# Side-chain replacements in a minibinder against a cupin domain

The binder covers a patch made mostly of loops, along with an exposed strand and part of a helix, where nonpolar side chains mix with glycines and charged groups. The target is a cupin type-2 domain-containing protein from Pseudomonadota, possibly one domain of it, and the binder has 86 residues.

Target sequence: MAESLSKSTASAGDAATDASPTKFSHVRPQDTAFVDQGLRDFFLYRDLGIAEATGGKLLVQLVKANQPPEQGTGWHRHEAQFHVVLMLKGWARFMYEDKETLVATGDCVHQRPGITHFLFDYSPDMEYLEIVGPADFGTVGVEGPCAVPAVTPWPADRDAA

Starting binder: MEEKVTILRVKYQLFFIDGKQVIKVSIRFKDENGEEGELRQDLQEARKQLKEIARKKSVEKILGKKFKVVKKDGKYVFSSSNPEKN

Co-folded model of the target and the binder:
């Protein structure tokens, strides 16, 4: 019943008539699903309702492996003010500029604005939380500074499909 | 009139419209005189067109490649007579 109550402060509402207000949200696992129509076709994406609740200030979603890492994301950068990755399961190997970084379960990465990176390898059970601000951020393919290391073959029986 | 161009930049834009994530792609290019232009499309439509004219599945793989574009109603689109089918 908490969702049926609107918070109303007349002074805040008047002062913010042209602003995009934020609202309370509570999203449970059964309220959403992983879908395959996101930015990368080898990942599944599960929206957690924050972009709608914040009027576009933040995108918060789960990202998980769907297909083996053949070519990965390619070299790219994001046009975002904030980009946070928290690894929940498995691992991923990134190039950040010319340095390889293994992002393992429990690791948290802040991908600073404009950092050139390449997610090139990941485990079959990889799943991370992604927080990006604003929710309508851009993603730009670029040429990279170096070659990318070889990927890790998945086991014969795939777990992520 | 078709123009020969080299792809300079591929950019994805994510939008949140009516509870749905919508992804657009913007492709910046330069012509033979060095003048720049931009082509914008839905990501899924861009993937379909590029698969047909360049046999590419990934839009970002066109960076640095040559294509032909034509201007229709003030907007650039890829030409169906594109010679860069590889």
């Amino acid at each position: 019943m908490a969702e049926s109550l609107s918070k109303s402060t007349a002074s805040a509402g008047d002062a913010a008539t042209d602003a995009s207000p934020t609202k309370f949200s509570h999203v449970r696992p059964q309220d959403t699903a992983f879908v395959d129509q996101g930015l990368r076709d080898f990942f599944l994406y599960r929206d957690l309702g924050i972009a709608e609740a914040t009027g576009g200030k933040l995108l918060v979603q789960l990202v998980k492996a769907n297909q083996p890492p053949e070519q990965g994301t390619g070299w790219h950068r994001h046009e975002a003010q904030f980009h946070v990755v928290l690894m929940l399961k498995g691992w991923a190997r990134f190039m950040y500029e010319d340095k390889e970084t293994l992002v393992a379960t429990g690791d948290c990465v802040h991908q600073r604005p404009g950092i050139t990176h390449f997610l090139f390898d990941y485990s079959p059970d990889m799943e991370y939380l992604e927080i990006v601000g604003p929710a309508d951020f851009g993603t730009v393919g670029v040429e990279g500074p170096c070659a990318v290391p070889a990927v890790t073959p998945w086991p014969a029986d795939r777990d992520a499909a | 009139m078709e123009e020969k161009v080299t792809i300079l930049r591929v950019k994805y834009q994510l939008f949140f419209i009516d509870g749905k994530q919508v992804i657009k792609v913007s492709i910046r290019f330069k012509d033979e005189n060095g003048e720049e232009g931009e082509l914008r499309q839905d990501l899924q439509e861009a993937r379909k067109q590029l698969k047909e004219i360049a046999r590419k599945k990934s839009v970002e793989k066109i960076l640095g490649k040559k294509f032909k574009v034509v201007k229709k109603d003030g907007k650039y689109v890829f030409s169906s007579s594109n010679p860069e089918k590889n």

Every structure and binding effect described here is a computational prediction, not a measurement.

## 1. Tyrosine 12 to asparagine

Tyr12, in the binder's first strand, rests against target Leu39 and Thr139 and pairs its backbone with Thr139. The binder with asparagine is predicted to bind about as well as the starting design, which stays.

Asn12 touches only Leu39. The pose shifts and binder Val10 takes over the pairing with Thr139, which may compensate.

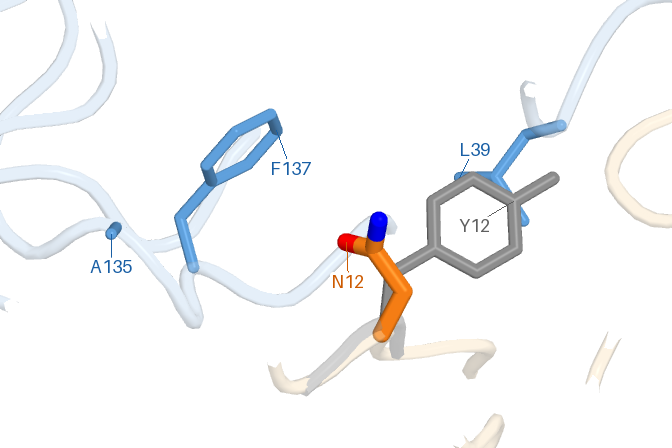
Tyrosine 12 to asparagine near target Leu39, Ala135 and Phe137, with the old binder overlaid on the new pose (old side chain gray, new orange, target blue). The close-ups each come from a single predicted structure, whose polar contacts are dashed; the text follows the consensus of the predictions, so the two can differ.

## 2. Phenylalanine 16 to tyrosine

Binder Phe16, on the same strand, lies against the target's helical Ala51 and Glu52. Predicted affinity is flat, and the replacement is set aside.

Tyr16 keeps Ala51 and hydrogen-bonds to target Asp47 but leaves Glu52, apparently an even trade.

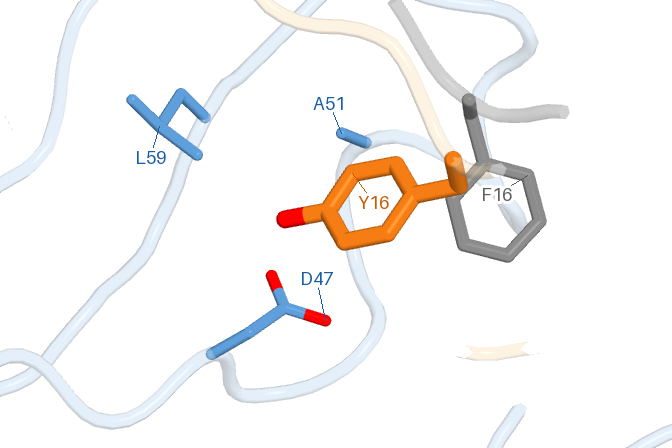
Tyrosine replacing phenylalanine 16, overlaid near target Asp47, Ala51 and Leu59.

## 3. Phenylalanine 16 to methionine

The same ring, against target Ala51 and Glu52, gives way to a flexible chain. The model rates this equivalent to the starting design, so Phe16 stays.

Met16 touches only Ala51, while binder Leu14 gains target Leu59. An aromatic ring seems optional here.

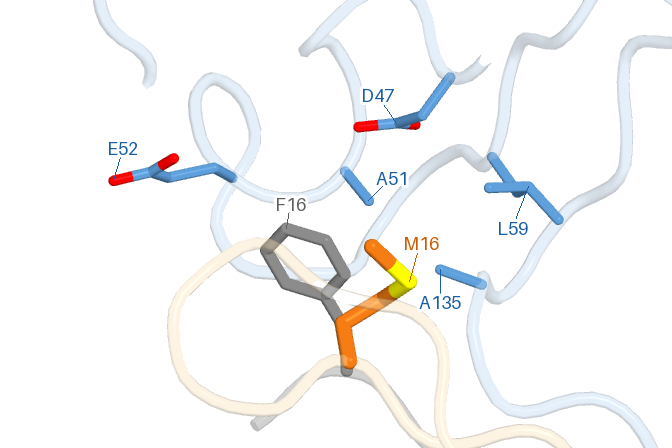
Phenylalanine 16 to methionine, with target Asp47, Ala51, Glu52, Leu59 and Ala135.

## 4. Valine 10 to arginine

Val10, in the binder's first strand, pairs its backbone with target Gly141. Predicted binding stays put, and valine is retained.

Arg10 loses that pairing and approaches the like charge of target Arg40. New contacts elsewhere, including a salt bridge from binder Lys61 to target Glu70, may offset the cost.

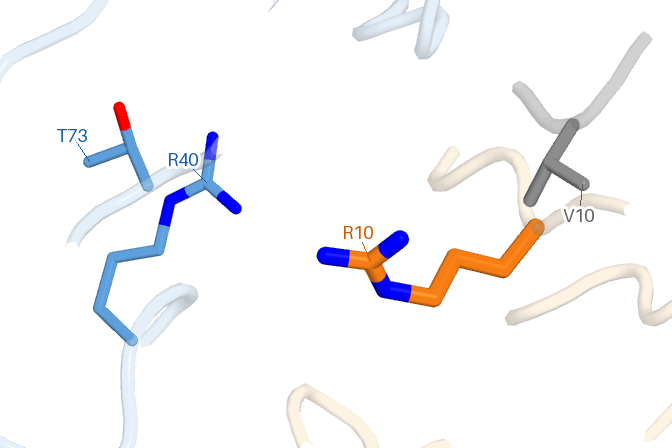
Valine 10 to arginine, with target Arg40 and Thr73.

## 5. Arginine 9 to glutamate

Arg9, also in the binder's first strand, leans on target Val140. With glutamate, the binder is a stronger predicted hit and becomes the best design so far.

Glu9 still touches Val140, and binder Lys51 gains a salt bridge to target Asp41. The local contacts do not explain why reversing the charge helps.

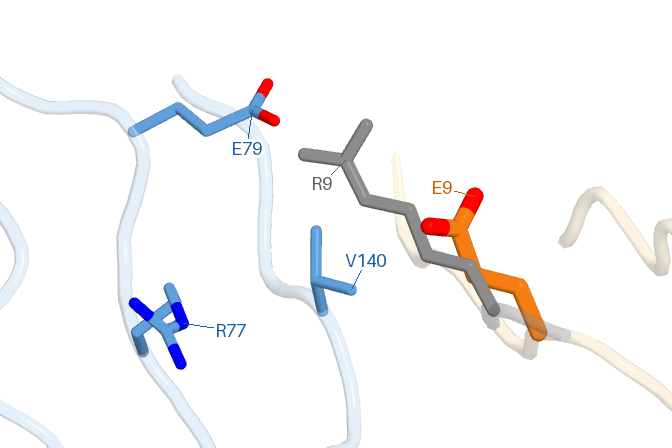
Arginine 9 to glutamate, with target Arg77, Glu79 and Val140.

## 6. Arginine 47 to histidine

From the binder's helix, Arg47 hydrogen-bonds to the backbone of target Gly38 and Leu39 and touches Asp41. Predicted affinity is down, so arginine stays.

His47 keeps only the Asp41 contact. It probably lacks the reach and multiple donors that let arginine hold this loop.

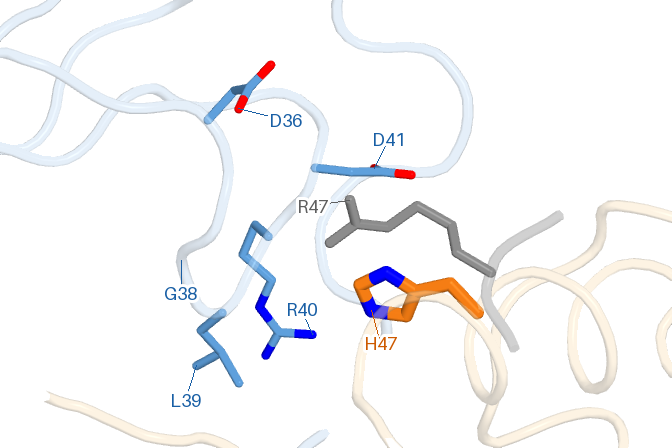
Arginine 47 to histidine, with target Asp36, Gly38, Leu39, Arg40 and Asp41.

## 7. Glutamate 60 to glutamine

Glu60, in a binder loop, sits against target Gly74. The variant computes as worse than the best design so far and is dropped.

Gln60 hydrogen-bonds to target Arg40, but binder Lys51 and Leu63 lose their partners. Glu60 forms a salt bridge with Arg40 in the starting design, so a negative charge plausibly suits this spot.

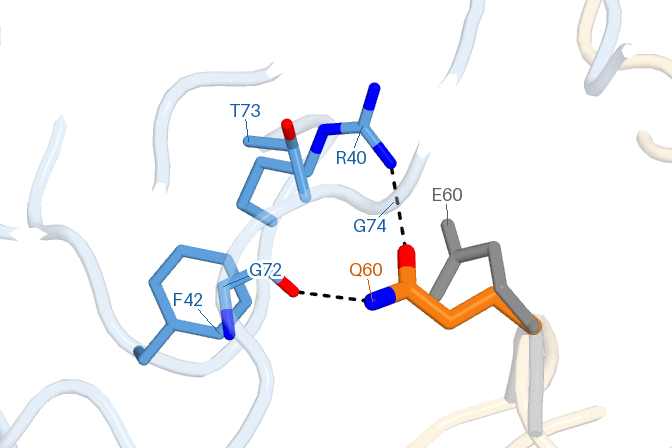
Glutamine replacing glutamate 60, overlaid near target Arg40, Phe42, Gly72, Thr73 and Gly74.

## 8. Leucine 63 to alanine

Binder Leu63 makes a nonpolar loop contact with target Val142. Expected binding goes down with alanine, and leucine remains.

Ala63 has no lasting contact, probably being too short, and binder Tyr12 stops packing against target Thr139.

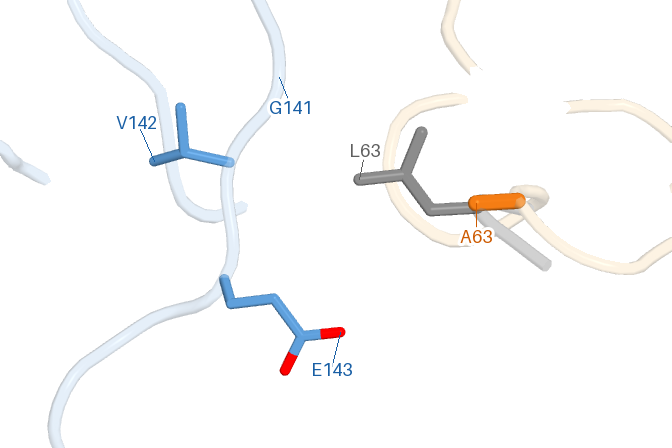
Leucine 63 to alanine, with target Gly141, Val142 and Glu143.

## 9. Lysine 61 to arginine

In the best design so far, the binder's loop residue Lys61 has no persistent partner. The arginine variant is a comparable hit by prediction and is not kept.

Arg61 reaches target Gly74 and Phe118, while binder Arg47 loses its bond to target Leu39. Gains and losses may cancel.

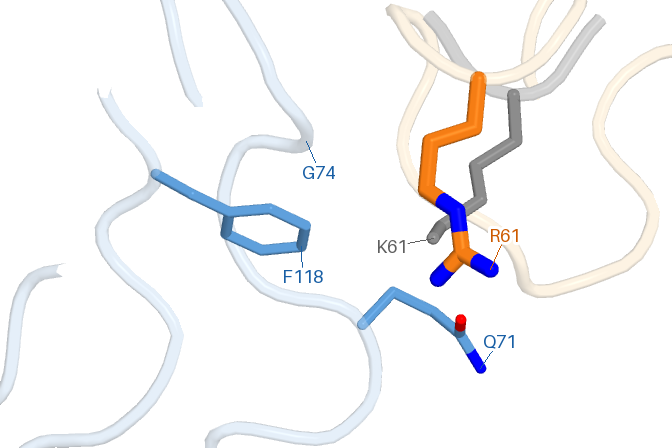
Lysine 61 to arginine, with target Gln71, Gly74 and Phe118.

## 10. Lysine 57 to glutamate

Lys57, in the same binder loop, only grazes target Gln71. Modelled affinity is flat, so lysine stays.

Glu57 makes equally little contact, which may be why the charge makes little difference in this design.

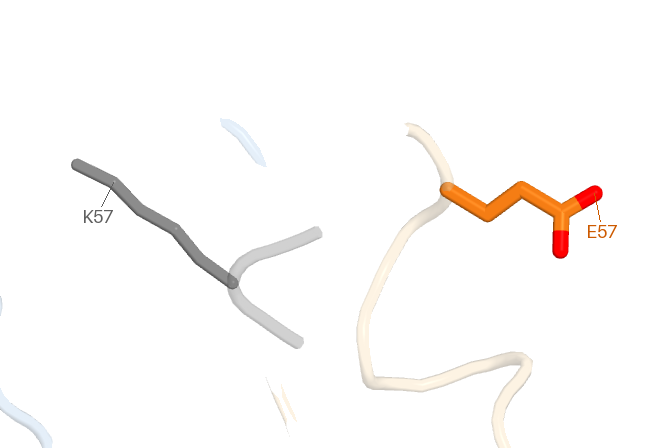
Glutamate overlaid on lysine 57, with no target residue close enough to draw.

## 11. Isoleucine 23 to valine

Ile23, on the binder's second strand, covers target Gly38 and Leu39. Against the best design so far, valine is predicted to be worse and is discarded.

One carbon shorter, Val23 apparently cannot reach the loop reliably. Binder Gln13 also loses its hydrogen bond to the backbone of target Phe137.

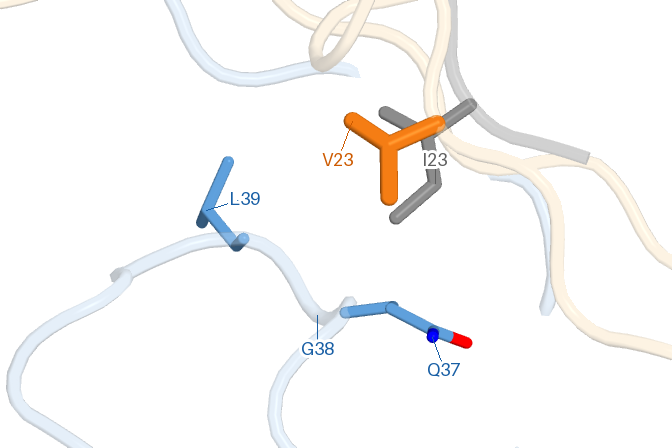
Isoleucine 23 to valine, with target Gln37, Gly38 and Leu39.

## 12. Lysine 61 to methionine

Binder Lys61, still without a regular partner, gives way to an uncharged chain of similar length. Predicted binding goes up, making this the best design so far, with Glu9 carried along.

Met61 settles against target Gln71 and Gly74. Binder Tyr12 and Arg55 gain hydrogen bonds to target Arg40 and Gln71, respectively. A long neutral chain probably lies against this loop more easily than charged lysine or arginine.

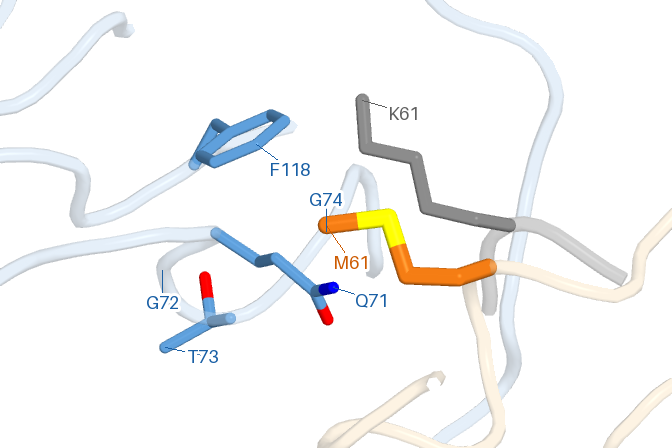
Lysine 61 to methionine, with target Gln71, Gly72, Thr73, Gly74 and Phe118.

## 13. Methionine 61 to valine

Binder Met61 rests on target Gln71 and Gly74. With valine, the binder is a far weaker predicted hit than the best design so far, and methionine stays.

Val61 scarcely reaches Gln71, and binder Tyr12, Arg55 and Lys57 lose hydrogen bonds. Being nonpolar seems insufficient without length and flexibility.

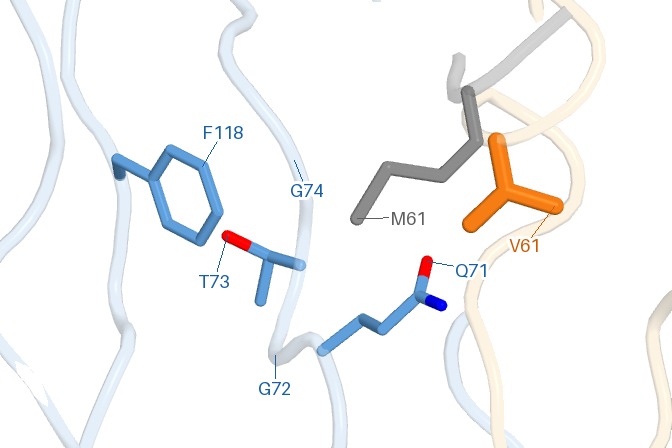
Methionine 61 to valine, with target Gln71, Gly72, Thr73, Gly74 and Phe118.

## 14. Valine 10 to tyrosine

Binder Val10 meets target Gly141 backbone to backbone. Computed affinity is down with tyrosine, which is not carried forward.

Tyr10 keeps the pairing and adds packing on Gly141, yet binder Tyr12, Arg55 and Lys57 again lose hydrogen bonds. Since arginine is tolerated in the starting design, the rigid ring may be more to blame than size alone.

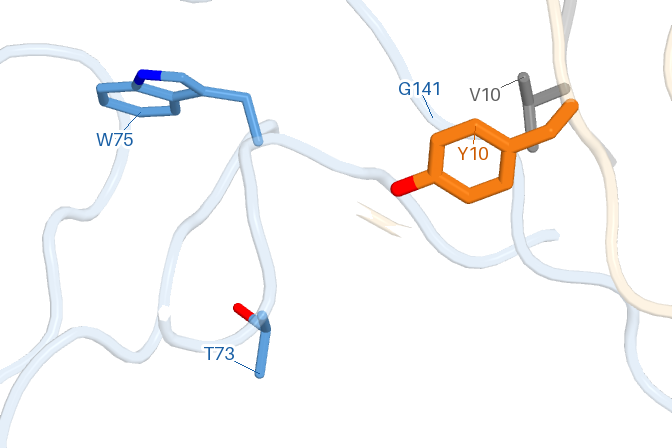
Valine 10 to tyrosine, with target Thr73, Trp75 and Gly141.

## 15. Leucine 14 to asparagine

Leu14, in the binder's first strand, lies against target Asp136 and Phe137. The model rates asparagine better than the best design so far, and it is kept.

Asn14 retains both contacts and restores a backbone pairing with Phe137 seen in the starting design. Binder Arg47 also gains a bond to the backbone of target Asp36. A small polar side chain may let the strand seat more comfortably beside acidic Asp136.

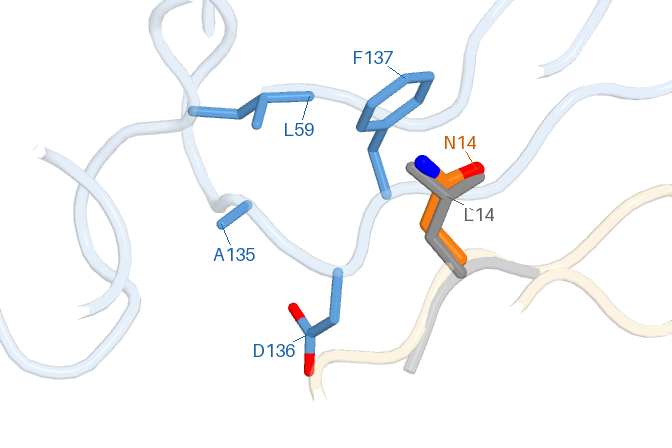
Leucine 14 to asparagine, with target Leu59, Ala135, Asp136 and Phe137.

## What this target asks of a binder

The best design overall combines Glu9, Asn14 and Met61. It is predicted to bind far better than the starting design, with a confidently modelled interface.

Final binder: MEEKVTILEVKYQNFFIDGKQVIKVSIRFKDENGEEGELRQDLQEARKQLKEIARKKSVEMILGKKFKVVKKDGKYVFSSSNPEKN

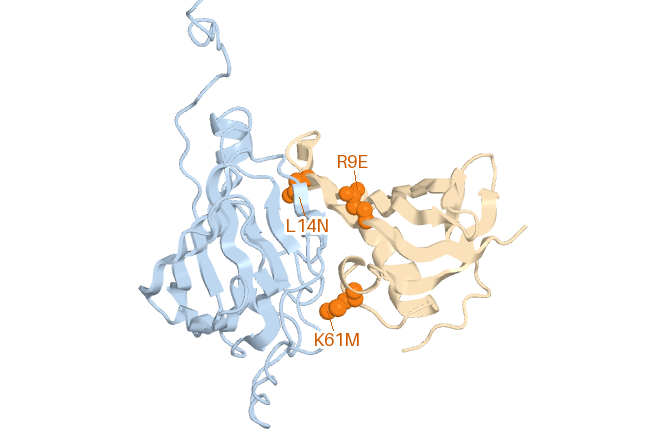
The final complex, with the target pale blue, the binder pale orange and the replaced side chains as orange spheres.

The predictions favor a binder strand whose positions 10, 12 and 14 pair with the backbone of target Gly141, Thr139 and Phe137. Along it, they prefer asparagine to leucine at 14 and glutamate to arginine at 9, while 16 accepts phenylalanine, tyrosine or methionine.

Against the target loop from Asp36 to Asp41, they favor isoleucine's nonpolar reach at binder position 23 and arginine's hydrogen bonds at 47. The binder's own loop does best with an acid at 60 near target Arg40, a long neutral chain at 61 against Gln71 and Gly74, and leucine at 63 against Val142.

They argue against shortening the side chains at 23, 47 and 63, neutralizing 60, placing tyrosine at 10 and, above all, putting short, branched valine at 61.